# Fitting a minibinder to the loops of a nucleotidyltransferase

A protein surface made largely of loops poses an awkward chemical problem. Greasy side chains sit beside charges and exposed backbone, so a partner has to cover the nonpolar parts without stranding the polar ones. Here such a surface belonged to a nucleotidyltransferase family protein from Sphingomonadales, and the partner was a 78-residue minibinder.

The target sequence: MARTALTSAETVGAIVLAAGRSTRMGQPNKLLVDLCGAPVITRTVDALIAAGLPPPLVIVGHMASSVRAALDGRLVQFADVPDYADGMSRTLIAGLAAAPNHWRAALIVLGDMPTVTAATLAEIARAADADNRVVVPTQGGRRGNPVAWGRAHWPRLGALTGDRGARTLLDDTNFIEVATSDGGIHVDVDTSAALAALRRTYSSS

The starting binder: MNYLYNGSEKDKRKALRILLRQMKRNSGGKSAEEILREVREYFKSPSDAFIRRFRARIDWLLHQFGLTEEEFIDELAR

Structure prediction before any mutation:
């Protein structure tokens, strides 16, 4: 069988938002906090690699050299965001601009969500099978992250401003759902209490 | 600044070394020689489930550095 076309595995990638932190949280860089033996960002990216996606495109800004160091030894792509302080939309816009031209869809991955499983990520990516496809994971009927956005939607994502995230567009978007038992689609590391709770989960396993 | 791997020889060698290390770590004890043999067989007949897990990264490297499959094998072996 000759190689005649890229599969969905080669044309669906991940854009990892890792450039900054909300000043409302006061945390200097929660992505570098250790979670049971590895930085939060390292766990997030390792799941994407395990899902079999092309090298994730990691968007860095605040403490970029430290974030790069946390990912040493992994095959990733990087892009810098010089205006990361202007909000999450700037990070997303930079990622869309830097994404390879042959990516037909991208998972928009928050760097602080380290517990989404590789199986869930792979299922979302497989379902993102057309330029106009939007794929939303659900657990118990609740929408979570990451959402995969077909390339036809990228201009709408690029129009976001401030700290508005891609999910604010979902109410005006035709999307399909992927039902999962993976509670990690709802879990981010955004407070000391959230981090402590997550550490207890790992300890009880 | 668009910091992605470019066509430099240094970047190519670094990326290929990273891939081989990842494959070895996930192989349950295969040698580099065994992995290279399996990649070569995969290019001829893509049925190997272990190599399939790395297909997206292999294809990205072929594209990024303009490598033929034979050149990829040769560079991975270096």

Every structure here was computed, and every gain, loss or tie is an estimate, with nothing measured. Each mutant was made from the current lead, the best design up to that point, and compared with it. Swaps always refer to the binder.

## The binder's opening loop and helices

The first mutant combined Y5R, in the opening loop, with R55E, in helix 3. Neither original residue had assignable contacts, because the starting design had no reliable placement on the target. The pair was predicted to weaken binding. The mutant could not be placed reliably either, leaving no structural explanation.

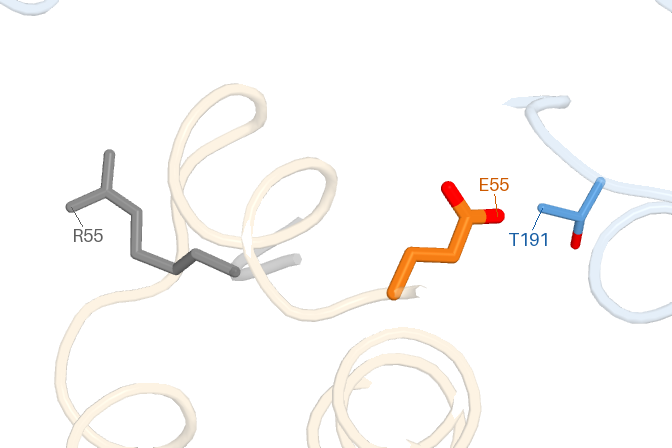
R55E near target T191, with the old binder overlaid on the new pose; old side chains are gray, new ones orange and target residues blue. Only one of the repeated predictions is pictured each time, with dashes for its possible hydrogen bonds; the text goes by what most predictions agree on, which may be fewer bonds.

I18G removed a branched side chain from helix 1 of the same unplaced design. The predicted effect was negative, and the position of the binder stayed uncertain. Glycine offers little packing surface and tends to loosen helices, either of which might have mattered.

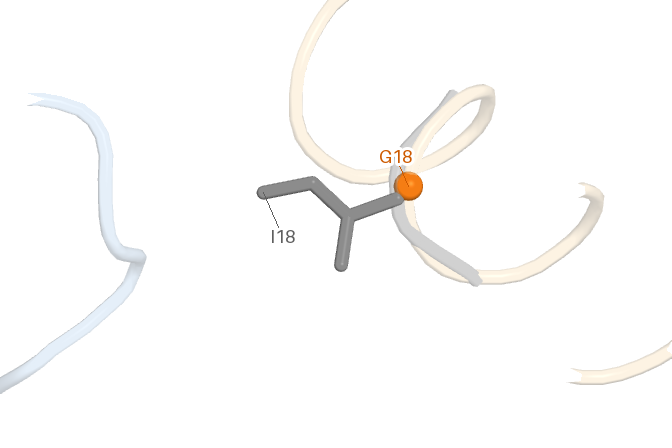
I18G, with the old binder overlaid on the new pose and no target residue close enough to draw.

Y3Q, in the opening loop, came with D59S, in helix 3, again with no known contacts to start from. Together they were predicted to strengthen binding, and this mutant became the current lead. It had a credible pose, with Q3 against target D80 and S59 against target E10. Removing an acid near E10 may have relieved repulsion, though neither swap was tested alone.

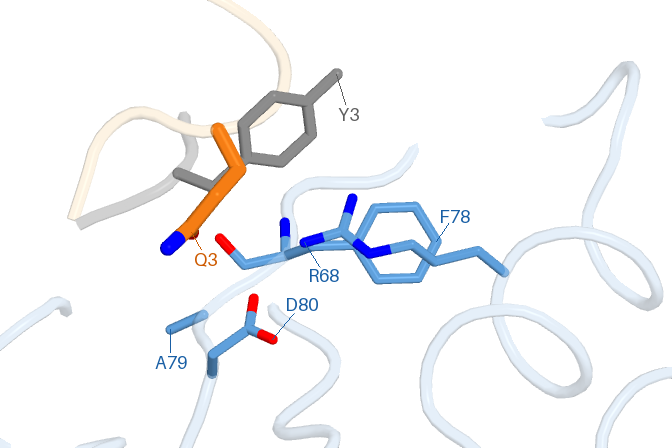
Y3Q with target R68, F78, A79 and D80.

Next, A15S and R55M replaced a helix 1 alanine that grazed target L75 and an arginine that grazed target A9. By the model, this mutant was far less likely to bind. It lost its reliable pose, which such light contacts hardly explain.

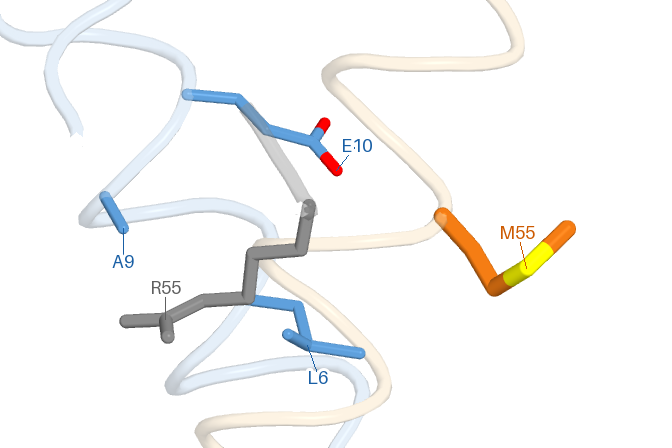
R55M overlaid on the earlier design's pose, with target L6, A9 and E10.

## Around the target's P55 and L75

R57Q changed a helix 3 arginine that lay against target P55 and L75. The swap was predicted to boost binding and was kept. Glutamine held both contacts, while binder R55 gained packing against target T7. A shorter, neutral side chain probably suited this nonpolar patch better than a charged one.

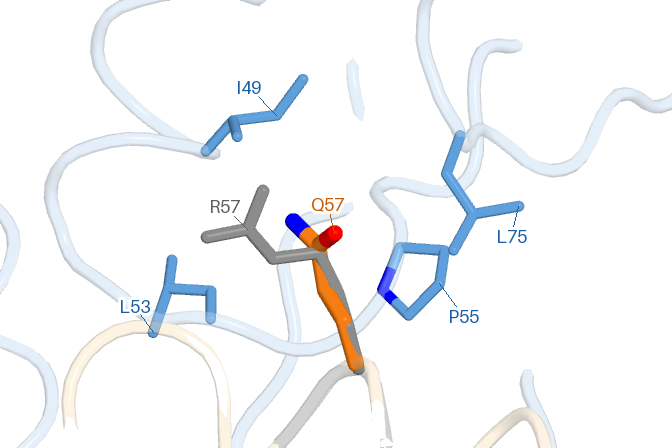
R57Q with target I49, L53, P55 and L75.

L4F and S45N altered two loops, where the leucine rested on target F78 and the serine had no lasting contact. Predicted binding was essentially unchanged, so the current lead stayed. F4 only brushed target V76, and N45 found no partner. Binder R55 lost its hydrogen bond to target T7 and its packing on E10, at no evident net cost.

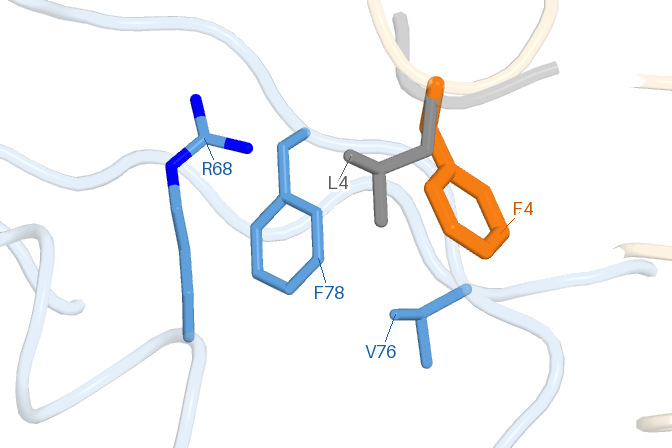
L4F with target R68, V76 and F78.

A56S and Q57Y changed neighbors in helix 3. The alanine nestled against target E10, L53 and P54, and the glutamine against P55 and L75. The pair was predicted to destabilize the complex severely, and no dependable pose remained. A hydroxyl at 56 or a large ring at 57 could have upset a close fit.

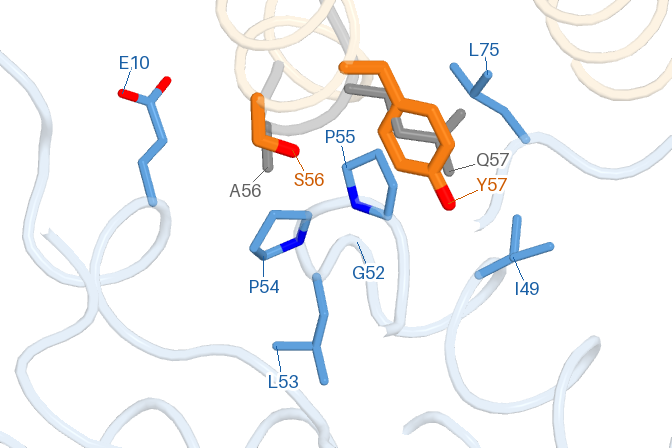
A56S and Q57Y with target residues including E10, L53, P54, P55 and L75.

I18R put a positive charge where isoleucine packed against target R74 and L75. It was predicted to diminish binding. Yet the arginine kept those contacts, reached G73 and formed a salt bridge with target D72, while binder Q22 and Q57 gained hydrogen bonds to the target backbone. Perhaps these did not repay the loss of a compact hydrophobe and the added charge beside R74.

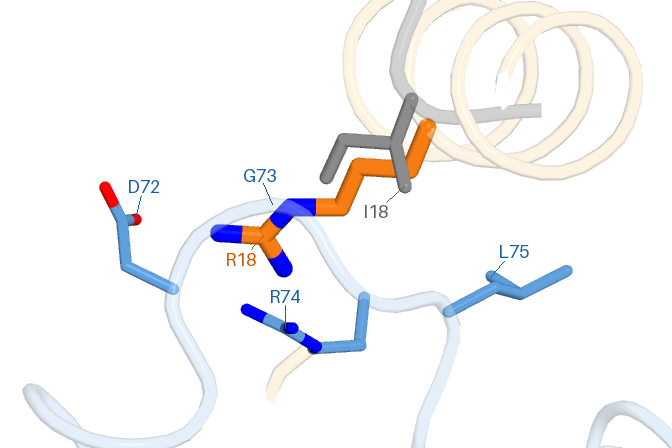
I18R with target D72, G73, R74 and L75.

## The target's N-terminal loop and the patch near I49

R55H replaced an arginine that lay along target T7 and E10, with a hydrogen bond to the first and a salt bridge to the second. The predicted effect was neutral, and the swap was not kept. Histidine instead packed on target L6 and hydrogen-bonded to the backbone of A5 and L6, while binder Q57 bonded to the backbone of target L53. The new interactions apparently made up for the old.

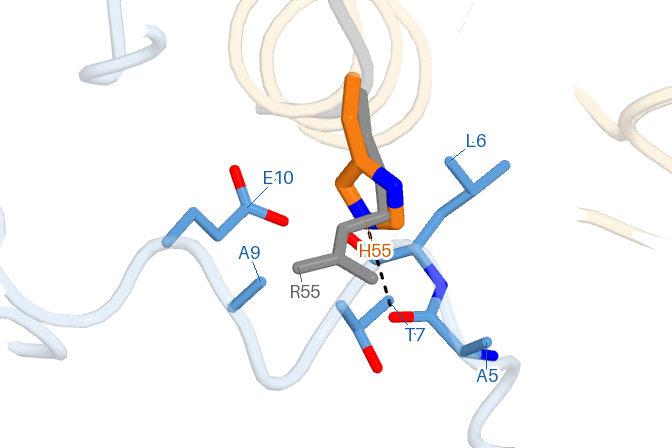
R55H with target A5, L6, T7, A9 and E10.

Q22Y, in helix 1, was paired with L62V, in helix 3. The glutamine only skimmed target I49, G73, R74 and L75, and the leucine had no steady partner. This mutant was more likely to bind, by the model, and took over as the current lead. The pose shifted: Y22 packed on target I49 and R74 and hydrogen-bonded to D46, while V62 met target T7 and binder R55 let go of it. Tyrosine's ring and hydroxyl seem well matched to that mixed surface, but the credit belongs to the pair.

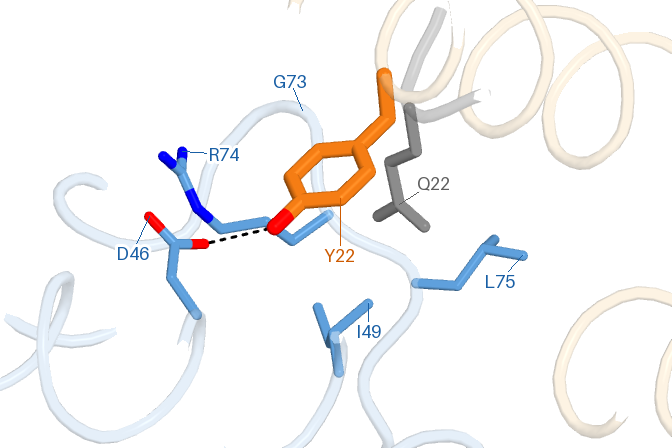
Q22Y with target D46, I49, G73, R74 and L75.

Q57E added an acid where glutamine touched target P55 and L75. Alongside it, E69R reversed a helix 4 charge that formed a salt bridge with target R3. The predicted effect was strongly negative, and the binder could no longer be placed with confidence. Charge on a greasy patch and repulsion from R3 were both plausible causes.

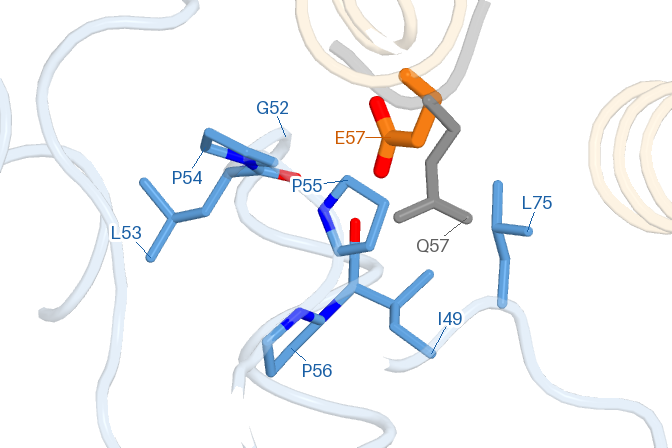
Q57E with target residues including I49, L53, P55 and L75.

## Along the target's L75 to F78

A15L enlarged the helix 1 alanine that just reached target L75. The model predicted that it would weaken binding. Leucine did pack on L75, and binder H63 gained contact with target T7, so the contacts did not account for the loss.

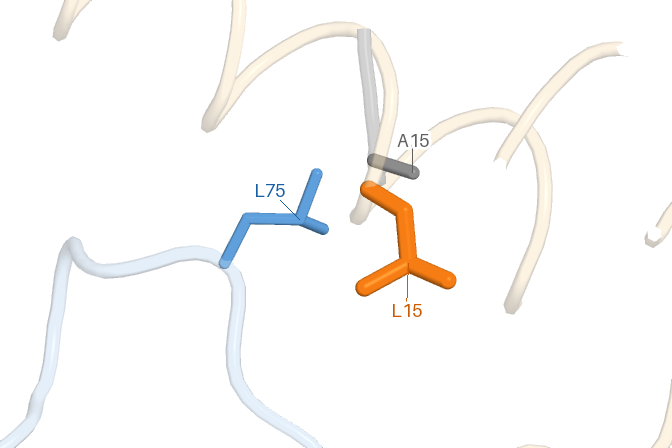
A15L with target L75.

L4F returned on its own, with the leucine now lying against target Q77. It made no appreciable difference to predicted binding and was left behind. The ring settled on target L75 instead, suggesting that this loop position could trade one contact for another.

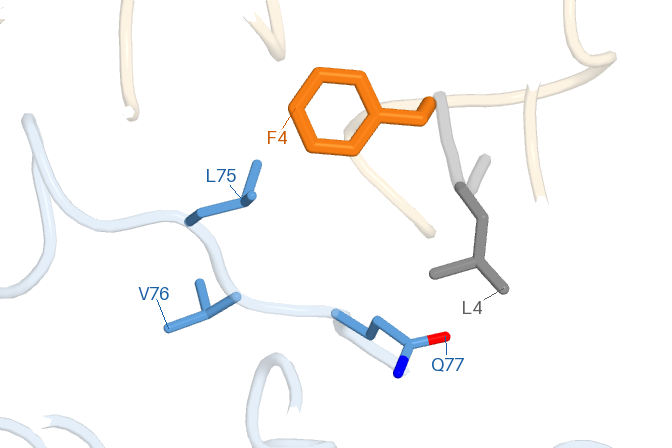
L4F with target L75, V76 and Q77.

L4Y changed that same leucine, while A56E replaced the alanine tucked against target E10, L53 and P54. Together they were predicted to diminish binding sharply. The pose moved, with Y4 on target F78 and E56 on G52, L53 and P54. Binder Y22 lost its packing on target R74, and binder R55 its salt bridge to E10. Since position 4 had tolerated a ring, a larger, acidic residue near E10 was the likelier cause, though it was never isolated.

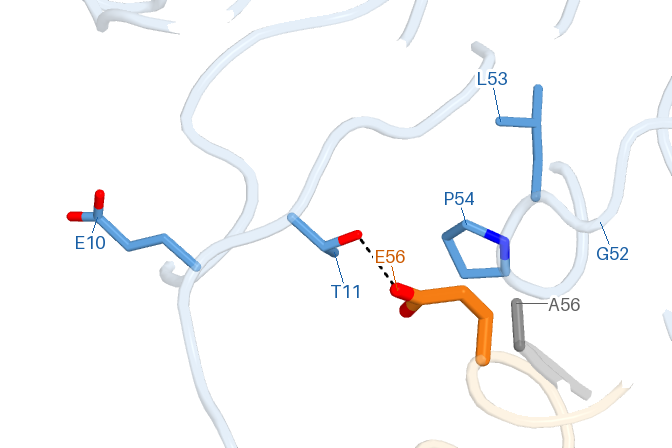
A56E with target E10, T11, G52, L53 and P54.

## Around the target's L6 to E10

F43R replaced a helix 2 phenylalanine that packed on target L6. The swap was predicted to stabilize the complex and was carried forward. Arginine itself scarcely reached L6, and binder L61 lost contact with target L75. However, binder R55 gained packing on target E10 and hydrogen bonds to the backbone of A5 and S8. The benefit may have been indirect, with the target's loop settling better against helix 3 once the ring was gone.

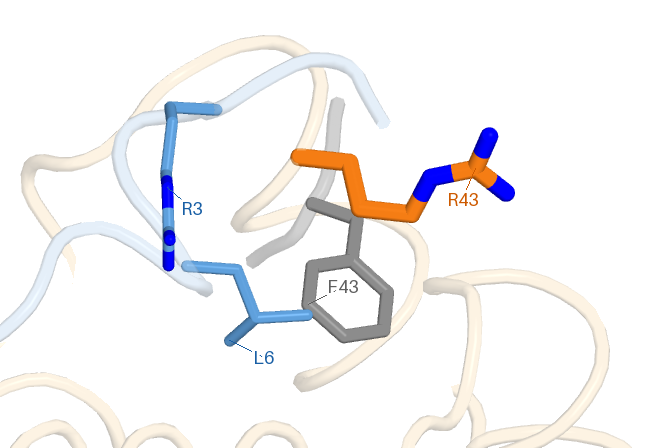
F43R with target R3 and L6.

R55A cut back the arginine that held those backbone bonds, packed on target L6 and E10, and formed a salt bridge with E10. By the model, the mutant was less likely to bind. Alanine made no lasting contact, and binder S59 and V62 lost their packing on target T7. Unlike histidine earlier, it had no polar side chain with which to hold the loop, which probably explains the difference.

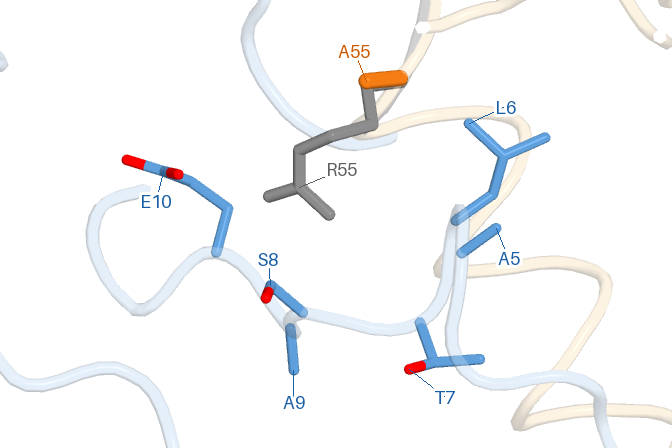
R55A with the target's loop from A5 to E10.

S45D added a negative charge at a loop serine with no steady target contact. It was predicted to weaken binding greatly. Aspartate made no steady contact either. Binder Y22 and L61 gained packing on target D46 and L75, respectively, but binder R55 lost its packing on target L6 and E10 and its bond to the S8 backbone. The effect was presumably indirect, and its size remained unexplained.

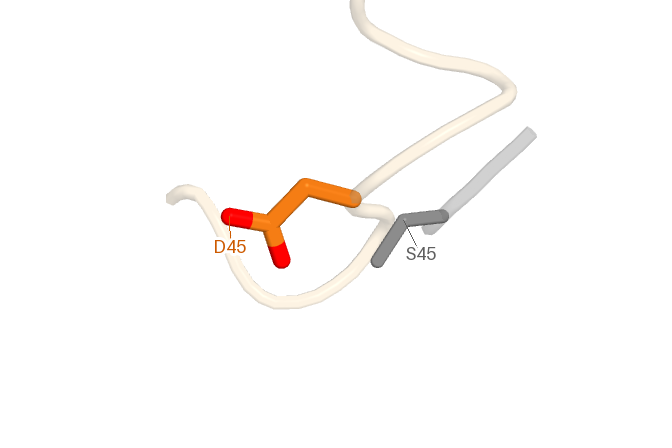
S45D, with no target residue close enough to draw.

S59E replaced a serine that sat against target T7 and hydrogen-bonded to the backbone of T7 and S8. The predicted effect was negative. Glutamate packed on target L6 without those bonds, and binder R55 lost its hold on target A5 and L6. At target L75, binder L61 gained contact and L19 lost it. A long acid probably fitted this loop less well than a small hydroxyl.

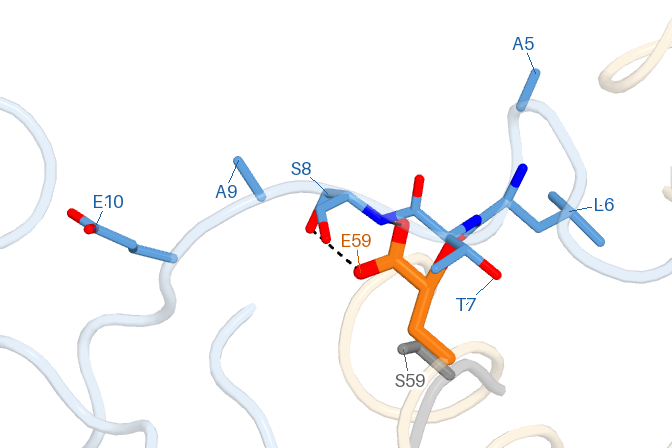
S59E with the target's loop from A5 to E10.

## What this target asks of a binder

The best design overall carried Y3Q, Q22Y, F43R, R57Q, D59S and L62V. It had a confidently modelled interface and was predicted to bind far better than the start.

Its sequence: MNQLYNGSEKDKRKALRILLRYMKRNSGGKSAEEILREVREYRKSPSDAFIRRFRAQISWLVHQFGLTEEEFIDELAR

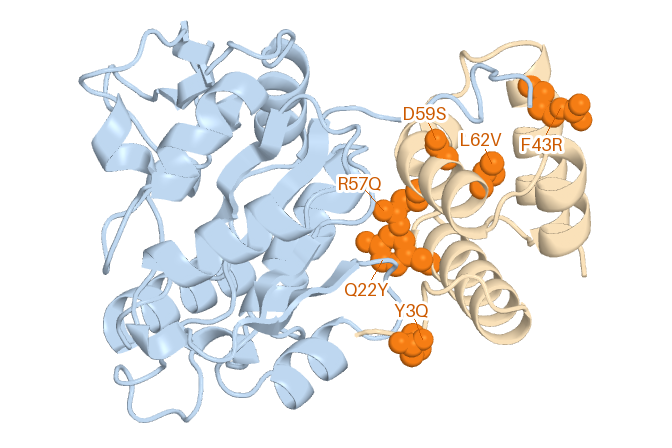
The final complex, with the target pale blue, the binder pale orange and side chains that differ from the start as orange spheres.

The predictions favor a binder that holds two areas. At the target's A5 to E10 loop, they favor side chains that hydrogen-bond to backbone: serine at binder position 59 and arginine at 55, where histidine did about as well in an earlier design. Binder Y42, I58, V62 and E69 add packing around target L6 and T7.

On the patch around target I49, P55 and L75, the favored binder residues are a compact hydrophobe at 18, alanine at 15 and neutral glutamine at 57, with Y5, L19 and W60 extending the packing. Tyrosine at 22 and alanine at 56 also look well suited, though both were changed only in pairs. Position 4 accepts leucine or phenylalanine.

The predictions argue against acids at binder positions 45 and 59 and, less certainly, at 56 and 57. They also disfavor glycine or arginine at 18, leucine at 15 and alanine at 55. On this surface, an added salt bridge or extra packing was no guarantee of stronger predicted binding.